# A nanobody on an oxidoreductase dimerisation domain

The surface this nanobody covers runs from the end of a polar helix, across a hydrophobic patch, to a rim of charged side chains. It belongs to a pyridine nucleotide-disulphide oxidoreductase dimerisation domain-containing protein from Pseudomonadota.

Target sequence: MATVGLTEAEAIEQGFSVDTRELDLENVPRALVNFDTGGFIKLVAERDSGRLLGVQAVAGEAGELIQTAVMALRARMTVHDIANELFPYLTMVEGLKLCAQTFTKDVTQLSCCAG

Starting nanobody: QVQLQESGGGLVQAGGSLTLSCAVSGLIDSVEAVGWFRQAPGKEREFVAAIFWRTGKPYYTDSVKGRFTISRDNAKNTVFLQMNSLKPEDTAVYYCAATTELLPVPELTAERFDYWGQGTQVTVSS

In silico complex, binder last:
């Protein structure tokens, strides 16, 4: 498990109005290709602004995926910024983009291609 | 770069009150929290209180809860620590500090704060 920033509970404790999305890895194409879908990616955001407050991931290559989340937090990106950013296709890190898209889309509507 | 300057320290009798001020300047938009730390002679610097910049939510260590209040002004450039019901064990050098990281409460430790003031002495006599 890899984590950066605040959990949902920690963000609530700090006084944020919080919105979260959790994407099971069965919805991440790279995990399907690897036959390794046990896990999830969770984004914690401020409800009104969409500012990313934290990421928790249980996944293969979670350390590499979480490093992208570190940079997104440092840059003060929103989940809408992440959902619209260019991510390399068929990678575990693409799961960050896919999870961010579920703030406005149902999981059945996720993009099949990066960019 | 964030600059911090404390003021308001001094000598006060036990049971008394004192207000510390911290002027915050520089890249204020990058600040996520401002806190107060204190260091008594022969001891390590310890967390006292913090205010989370975006939400204004305060947090206090247990030993000062109910006695100390952290706040910021309407212009959001000055942080105050109002200390009431002071005890001799509150005697220390008090430091204002800032972090640019979103930190959960257990991680509000001195090594996670990047910018520091010079400190102000608070002495509580019995």
């Amino acid at each position: 498990m890899a984590t950066v920033g605040l959990t949902e509970a920690e963000a609530i404790e700090q006084g944020f109005s919080v919105d979260t999305r959790e994407l099971d890895l069965e919805n991440v194409p790279r995990a399907l290709v690897n036959f390794d879908t046990g896990g999830f990616i969770k984004l914690v955001a401020e409800r009104d602004s969409g500012r990313l407050l934290g990421v928790q991931a249980v996944a293969g290559e979670a350390g590499e995926l979480i490093q992208t989340a570190v940079m997104a937090l440092r840059a003060r990106m929103t989940v809408h910024d992440i959902a619209n950013e260019l991510f390399p296709y068929l990678t575990m890190v693409e799961g960050l983009k896919l999870c961010a898209q579920t703030f406005t889309k149902d999981v059945t509507q996720l993009s099949c291609c990066a960019g | 770069q964030v600059q911090l300057q404390e003021s308001g320290g001094g000598l006060v009798q036990a049971g008394g009150s004192l207000t510390l001020s911290c002027a915050v300047s520089g890249l204020i938009d990058s600040v996520e929290a401002v806190g107060w730390f204190r260091q008594a002679p022969g001891k390590e610097r310890e967390f006292v209180a913090a205010i989370f910049w975006r939400t204004g939510k305060p947090y206090y260590t247990d030993s000062v809860k109910g006695r100390f209040t952290i706040s910021r002004d309407n212009a959001k450039n000055t942080v105050f620590l109002q200390m009431n019901s002071l005890k001799p064990e509150d005697t220390a050098v008090y430091y204002c500090a800032a972090t640019t990281e979103l930190l959960p409460v257990p991680e509000l430790t001195a090594e996670r704060f990047d910018y520091w003031g010079q400190g102000t002495q608070v002495t509580v006599s019995s």

On the target, the helix carries Glu10, Glu13 and Gln14, the patch includes Leu6, Phe16 and Leu53, and the rim holds Glu46, Arg51, Arg74 and Arg76. Numbering is sequential along each chain and follows no antibody scheme.

All structures and binding changes here are computer predictions, with nothing measured in the lab. Each round alters the template, meaning the best design so far, and is compared with it.

## CDR3 and its neighbouring loops

Round 1 puts arginine in place of the binder's Thr100, which only grazes target Arg76. Predicted binding is essentially unchanged, and the template stays. The arginine lies near the like-charged target Arg74, while binder Asp29 gains a backbone hydrogen bond to Arg76. These effects may offset each other.

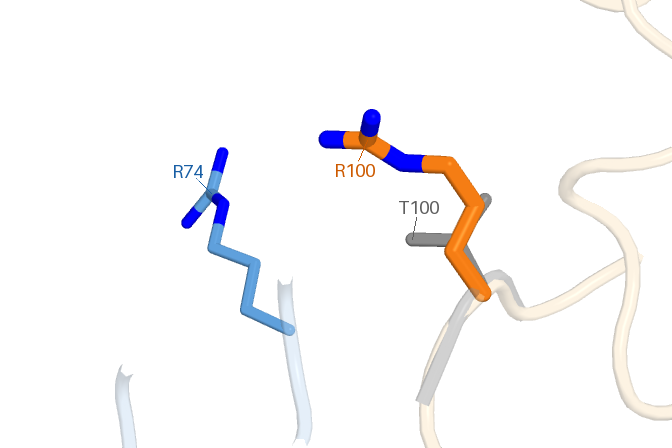
Arginine (orange) in place of Thr100 (gray), with target Arg74 (blue). Here and below, any dashes link polar atoms that lie close in one sampled model; only those that persist from model to model count as bonds in the text.

Round 2 puts tryptophan in place of the binder's Leu102, which rests on target Leu6, Phe16 and Leu53. This lowers predicted affinity sharply, and leucine stays. No reliable bound arrangement emerges, so we can only infer that the double ring is too bulky for the patch.

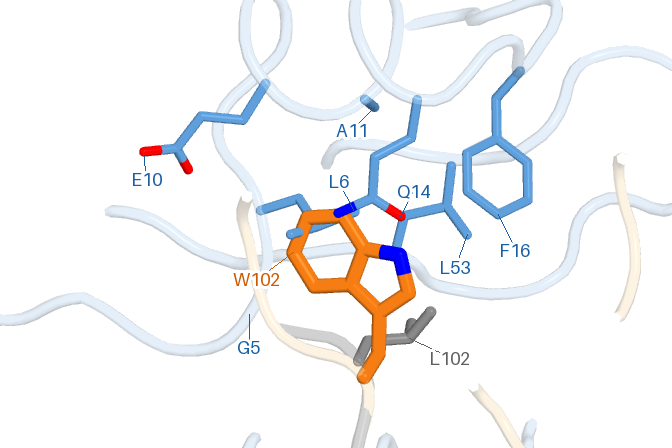
Tryptophan in place of Leu102, laid onto the template's pose, with target Leu6, Phe16 and Leu53.

Round 3 tries methionine in place of the same Leu102. The predicted effect is weaker binding, so the change is dropped. Methionine keeps target Leu6 and Leu53 but loses Phe16, suggesting that branched leucine fills the patch better than a flexible, unbranched chain.

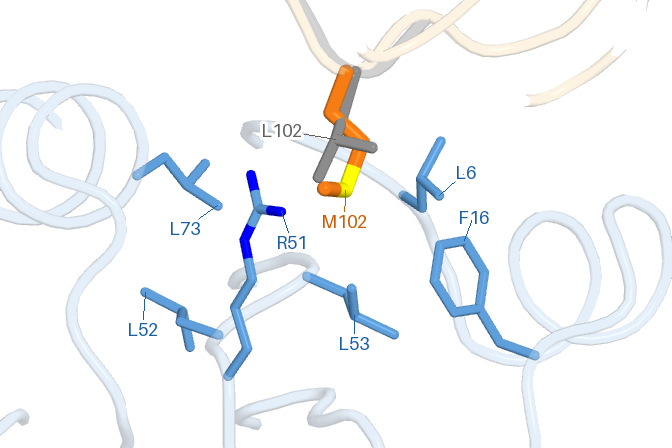
Methionine in place of Leu102, with target Leu6, Phe16 and Leu53.

Round 4 combines tryptophan in place of Asp29, aspartate in place of Arg54 and histidine in place of Thr55. Binder Asp29 has no consistent contact, while Arg54 touches target Phe16 and forms a salt bridge with Glu46. Thr55 lies against target Gln14, Gly15 and Phe16 and hydrogen-bonds to the Gln14 backbone. This binder is predicted to bind far more weakly and is set aside. Its placement is uncertain, and no single change can be blamed.

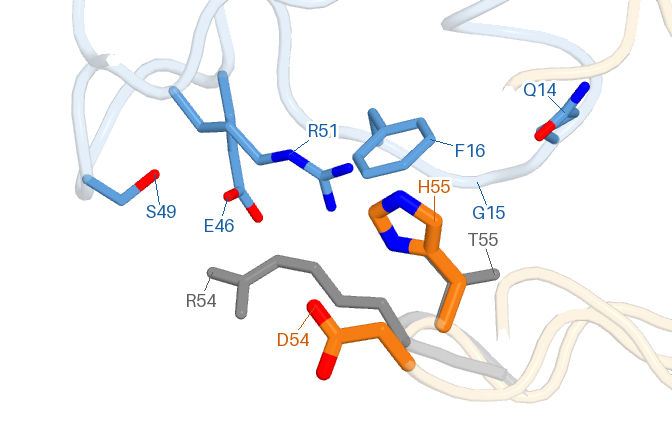
Aspartate in place of Arg54 and histidine in place of Thr55, laid onto the template's pose, with target Gln14, Phe16, Glu46 and Arg51.

## Along the Gln14 helix

Round 5 puts phenylalanine in place of the binder's Leu103, whose backbone hydrogen-bonds to target Gln14. Predicted binding is about the same, and the template stands. The bond persists, and the ring finds no partner. Elsewhere, target Arg76 gains packing from binder Glu32 but sits near the like charge of binder Arg54.

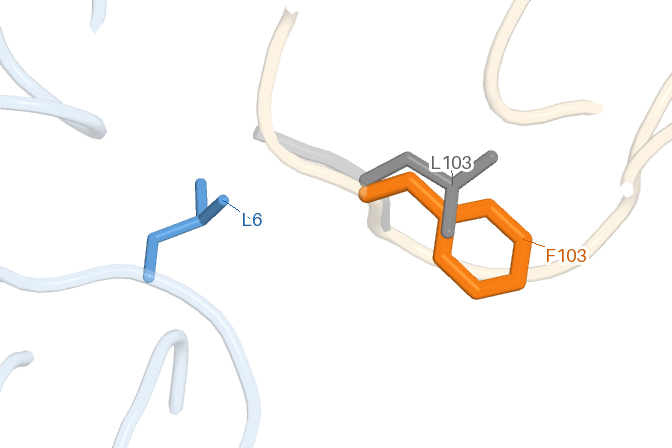
Phenylalanine in place of Leu103, with target Leu6.

Round 6 removes that side chain, with glycine in place of Leu103. This leaves predicted affinity about level, and leucine remains. The bond to target Gln14 survives again, so this position seems to work through its backbone.

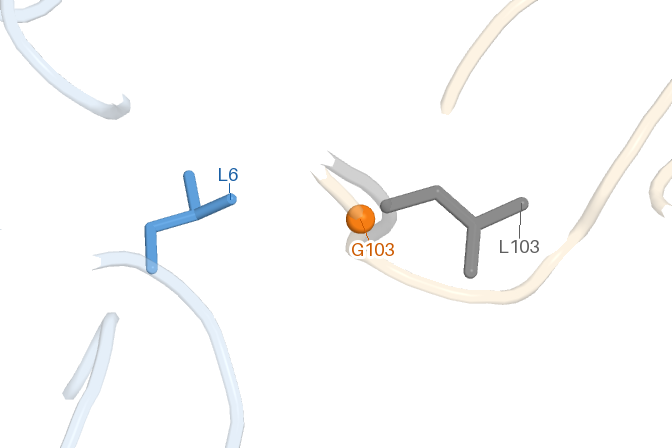
Glycine in place of Leu103, with target Leu6.

Round 7 brings serine in place of Thr55, arginine in place of Tyr59 and lysine in place of Pro104. Binder Thr55 covers target Gln14 to Phe16, Tyr59 has no lasting contact, and Pro104 leans on target Leu6 and Glu10. Binding is expected to be neither stronger nor weaker, and nothing is kept. Arg59 and Lys104 form salt bridges with target Glu13 and Glu10 respectively, but position 104 loses Leu6, and Ser55 holds only Gln14. The new charge pairs may just repay the lost packing.

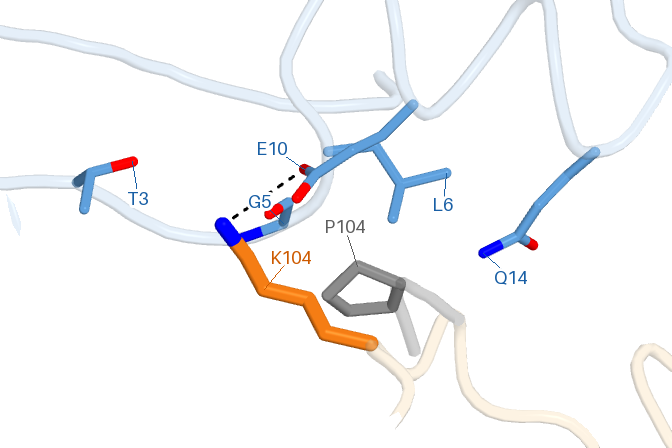
Lysine in place of Pro104, with target Leu6, Glu10 and Gln14.

Round 8 tests phenylalanine in place of that same Pro104. The variant is predicted to bind far more weakly, with no dependable pose, and proline stays. Since flexible lysine is tolerated, at least alongside other changes, the stiff ring's bulk is a likelier cause than the loss of proline itself.

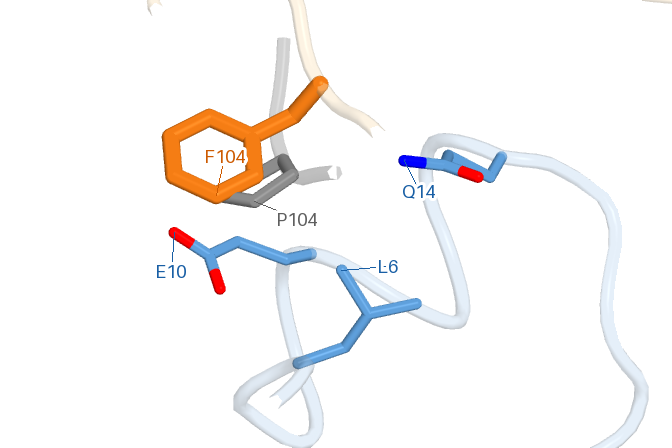
Phenylalanine in place of Pro104, with target Leu6, Glu10 and Gln14.

## Both sides of Phe16

Round 9 puts isoleucine in place of the binder's Phe52, which lies against target Gln14. Predicted binding improves, and this becomes the template. Ile52 touches both Gln14 and Phe16, binder Tyr59 now hydrogen-bonds to target Glu13, and binder Glu32 packs against Arg76. The compact side chain plausibly lets CDR2 settle more snugly.

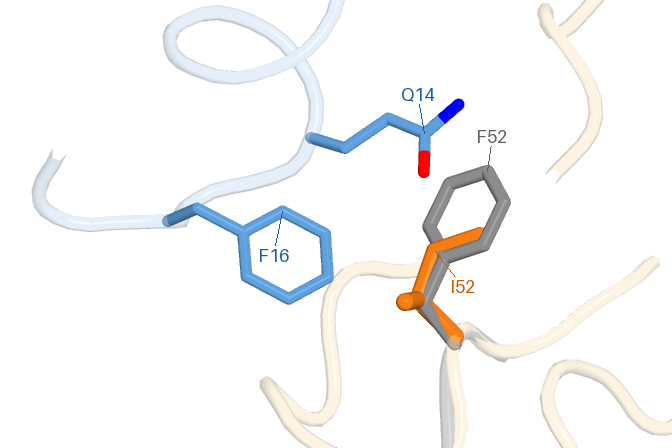
Isoleucine in place of Phe52, with target Gln14 and Phe16.

Round 10 reverses a charge, with glutamate in place of the binder's Arg54, which touches target Phe16 and pairs with Glu46. This raises predicted affinity, and the change is carried forward. Glu54 keeps Phe16 but faces the like charge of Glu46, so its immediate contacts do not explain the gain. Perhaps the nearby target Arg51 and Arg76 make a negative charge more welcome overall.

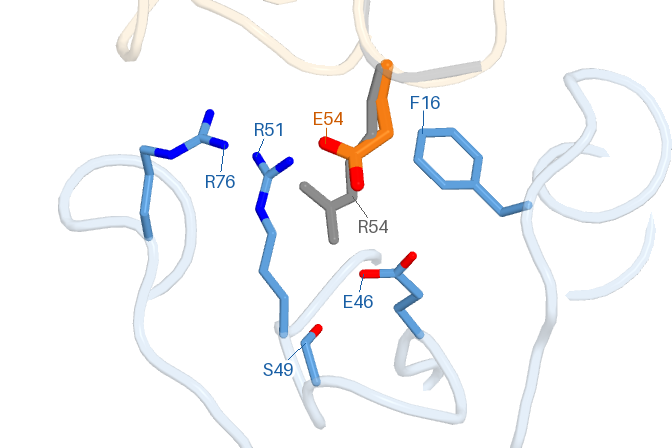
Glutamate in place of Arg54, with target Phe16, Glu46, Arg51 and Arg76.

Round 11 puts phenylalanine in place of the binder's Val105, which just brushes target Gln14. The expected effect is little change in binding, and valine stays. The ring makes no closer contact, and binder Lys57 and Tyr59 lose hydrogen bonds to the target's Glu13 backbone, apparently at little cost.

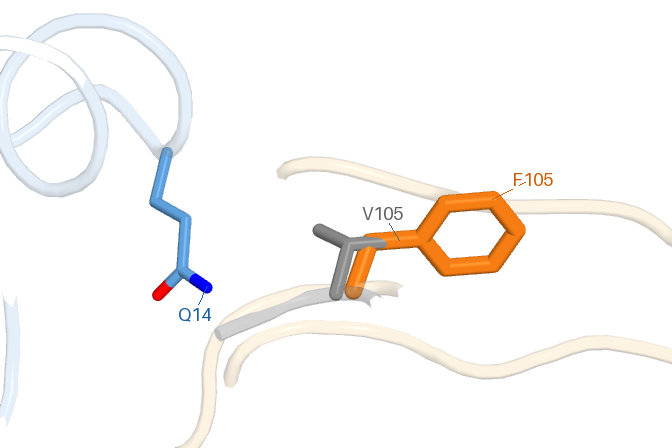
Phenylalanine in place of Val105, with target Gln14.

Round 12 returns to tryptophan in place of Leu102, which in this template touches target Leu6, Phe16, Arg51 and Leu53. The variant is predicted to bind far more weakly and is discarded. Tryptophan keeps those neighbours and adds Gly5, but binder Pro104 leaves Leu6. Salt bridges also vanish, from binder Lys57 to Glu13 and from binder Glu101 to Arg74. The large ring probably props the surrounding interface apart.

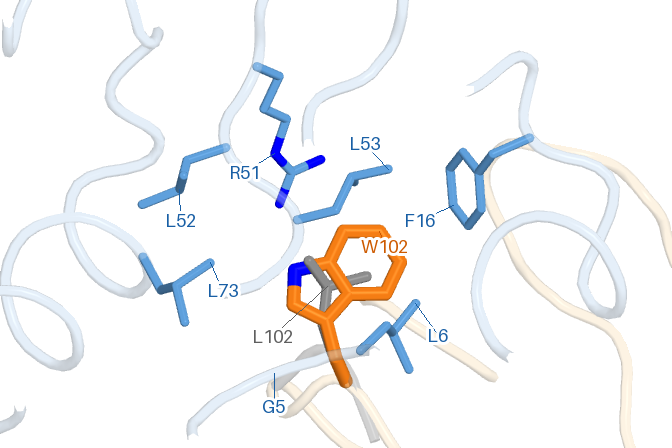
Tryptophan in place of Leu102, with target Gly5, Leu6, Phe16, Arg51 and Leu53.

Round 13 puts tyrosine in place of the binder's Ile52, which contacts target Gln14 and Phe16. Predicted binding is much weakened, and isoleucine stays. Tyrosine touches only Gln14, as the original phenylalanine does, and binder Lys57 loses its salt bridge to Glu13. Aromatic rings seem to fit poorly here.

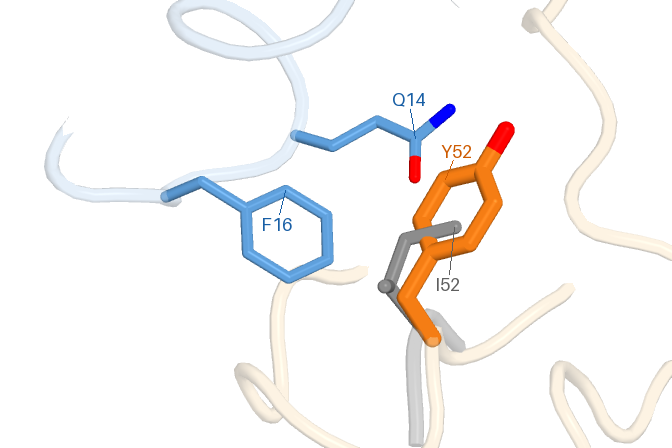
Tyrosine in place of Ile52, with target Gln14 and Phe16.

## The Arg74 edge and the helix face

Round 14 puts phenylalanine in place of each of Tyr59, Glu101 and Leu103. Binder Tyr59 hydrogen-bonds to target Glu13, Glu101 pairs with Arg74, and Leu103 bonds to Gln14 through its backbone. Together the changes raise predicted affinity, and all enter the template. Phe59 lies against Glu13 and Gln14, Phe101 nestles among target Val4, Leu73 and Arg74, and Phe103 keeps the backbone bond. Binder Val105 closes on Gln14, while Lys57 loses its bonds to Glu13.

Added nonpolar packing seems to outweigh the lost polar links. Phe103 alone makes little difference in round 5, which points toward positions 59 and 101, but neither is tested separately.

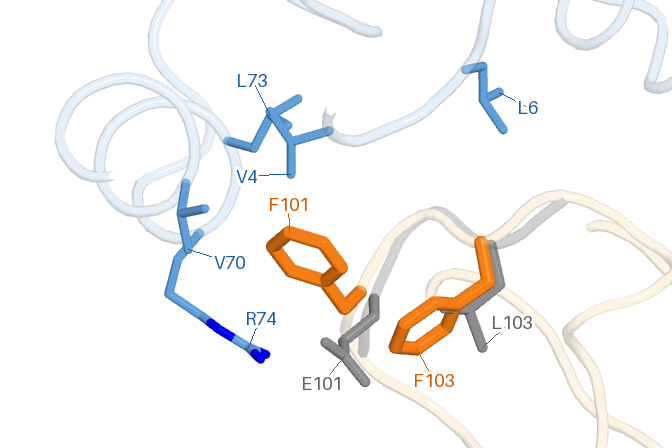
Phenylalanine in place of Glu101 and Leu103, with target Val4, Leu6, Leu73 and Arg74.

Round 15 puts proline in place of the binder's Ile52, still seated against target Gln14 and Phe16. Binding is predicted to get weaker, so isoleucine remains. Proline loses Phe16 and scarcely reaches Gln14. New hydrogen bonds elsewhere, to target Arg76 and Glu13, apparently cannot replace that packing.

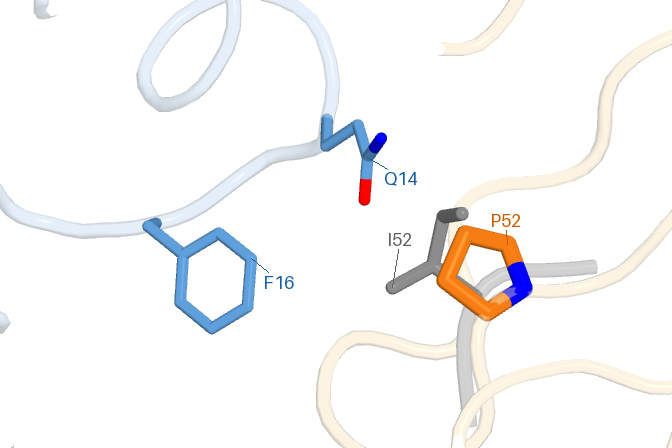
Proline in place of Ile52, with target Gln14 and Phe16.

## The whole interface

The best design comes from round 14 and carries Ile52, Glu54, Phe59, Phe101 and Phe103. It is predicted to bind far better than the starting nanobody, with a confidently modelled interface.

Final nanobody: QVQLQESGGGLVQAGGSLTLSCAVSGLIDSVEAVGWFRQAPGKEREFVAAIIWETGKPFYTDSVKGRFTISRDNAKNTVFLQMNSLKPEDTAVYYCAATTFLFPVPELTAERFDYWGQGTQVTVSS

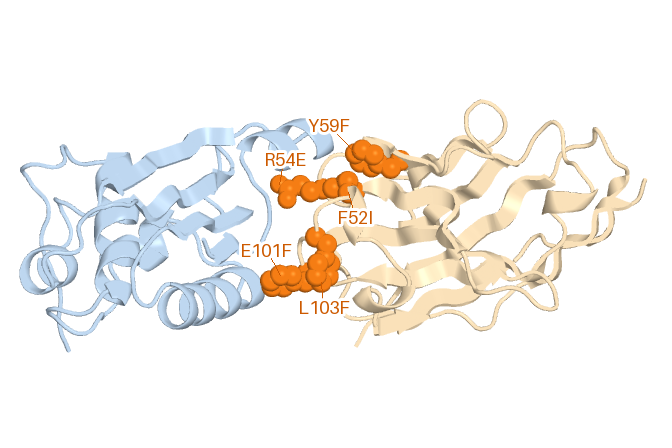
The final complex, with the target pale blue, the binder pale orange and side chains that differ from the start as orange spheres.

The predictions favor closely fitted aliphatic side chains around target Phe16: leucine at binder position 102, which also covers Leu6 and Leu53, and isoleucine at 52, which also meets Gln14. Target Gln14 takes further hydrogen bonds from binder Thr55 and the backbone of 103, whose side chain seems free to vary. Compact Pro104 suits the space by target Leu6 and Glu10.

At the edges, the predictions favor phenylalanines at binder positions 59 and 101, though only tested together, against the helix and the Val4 and Leu73 patch. They also favor negative charge toward the arginine rim: in the final model, binder Glu32 pairs with target Arg51 and Arg76, and Glu54 with Arg51.

On the same predictions, avoid aromatic rings at binder positions 52 and 104, tryptophan at 102, and side chains that give up target Phe16, such as proline at 52 or methionine at 102.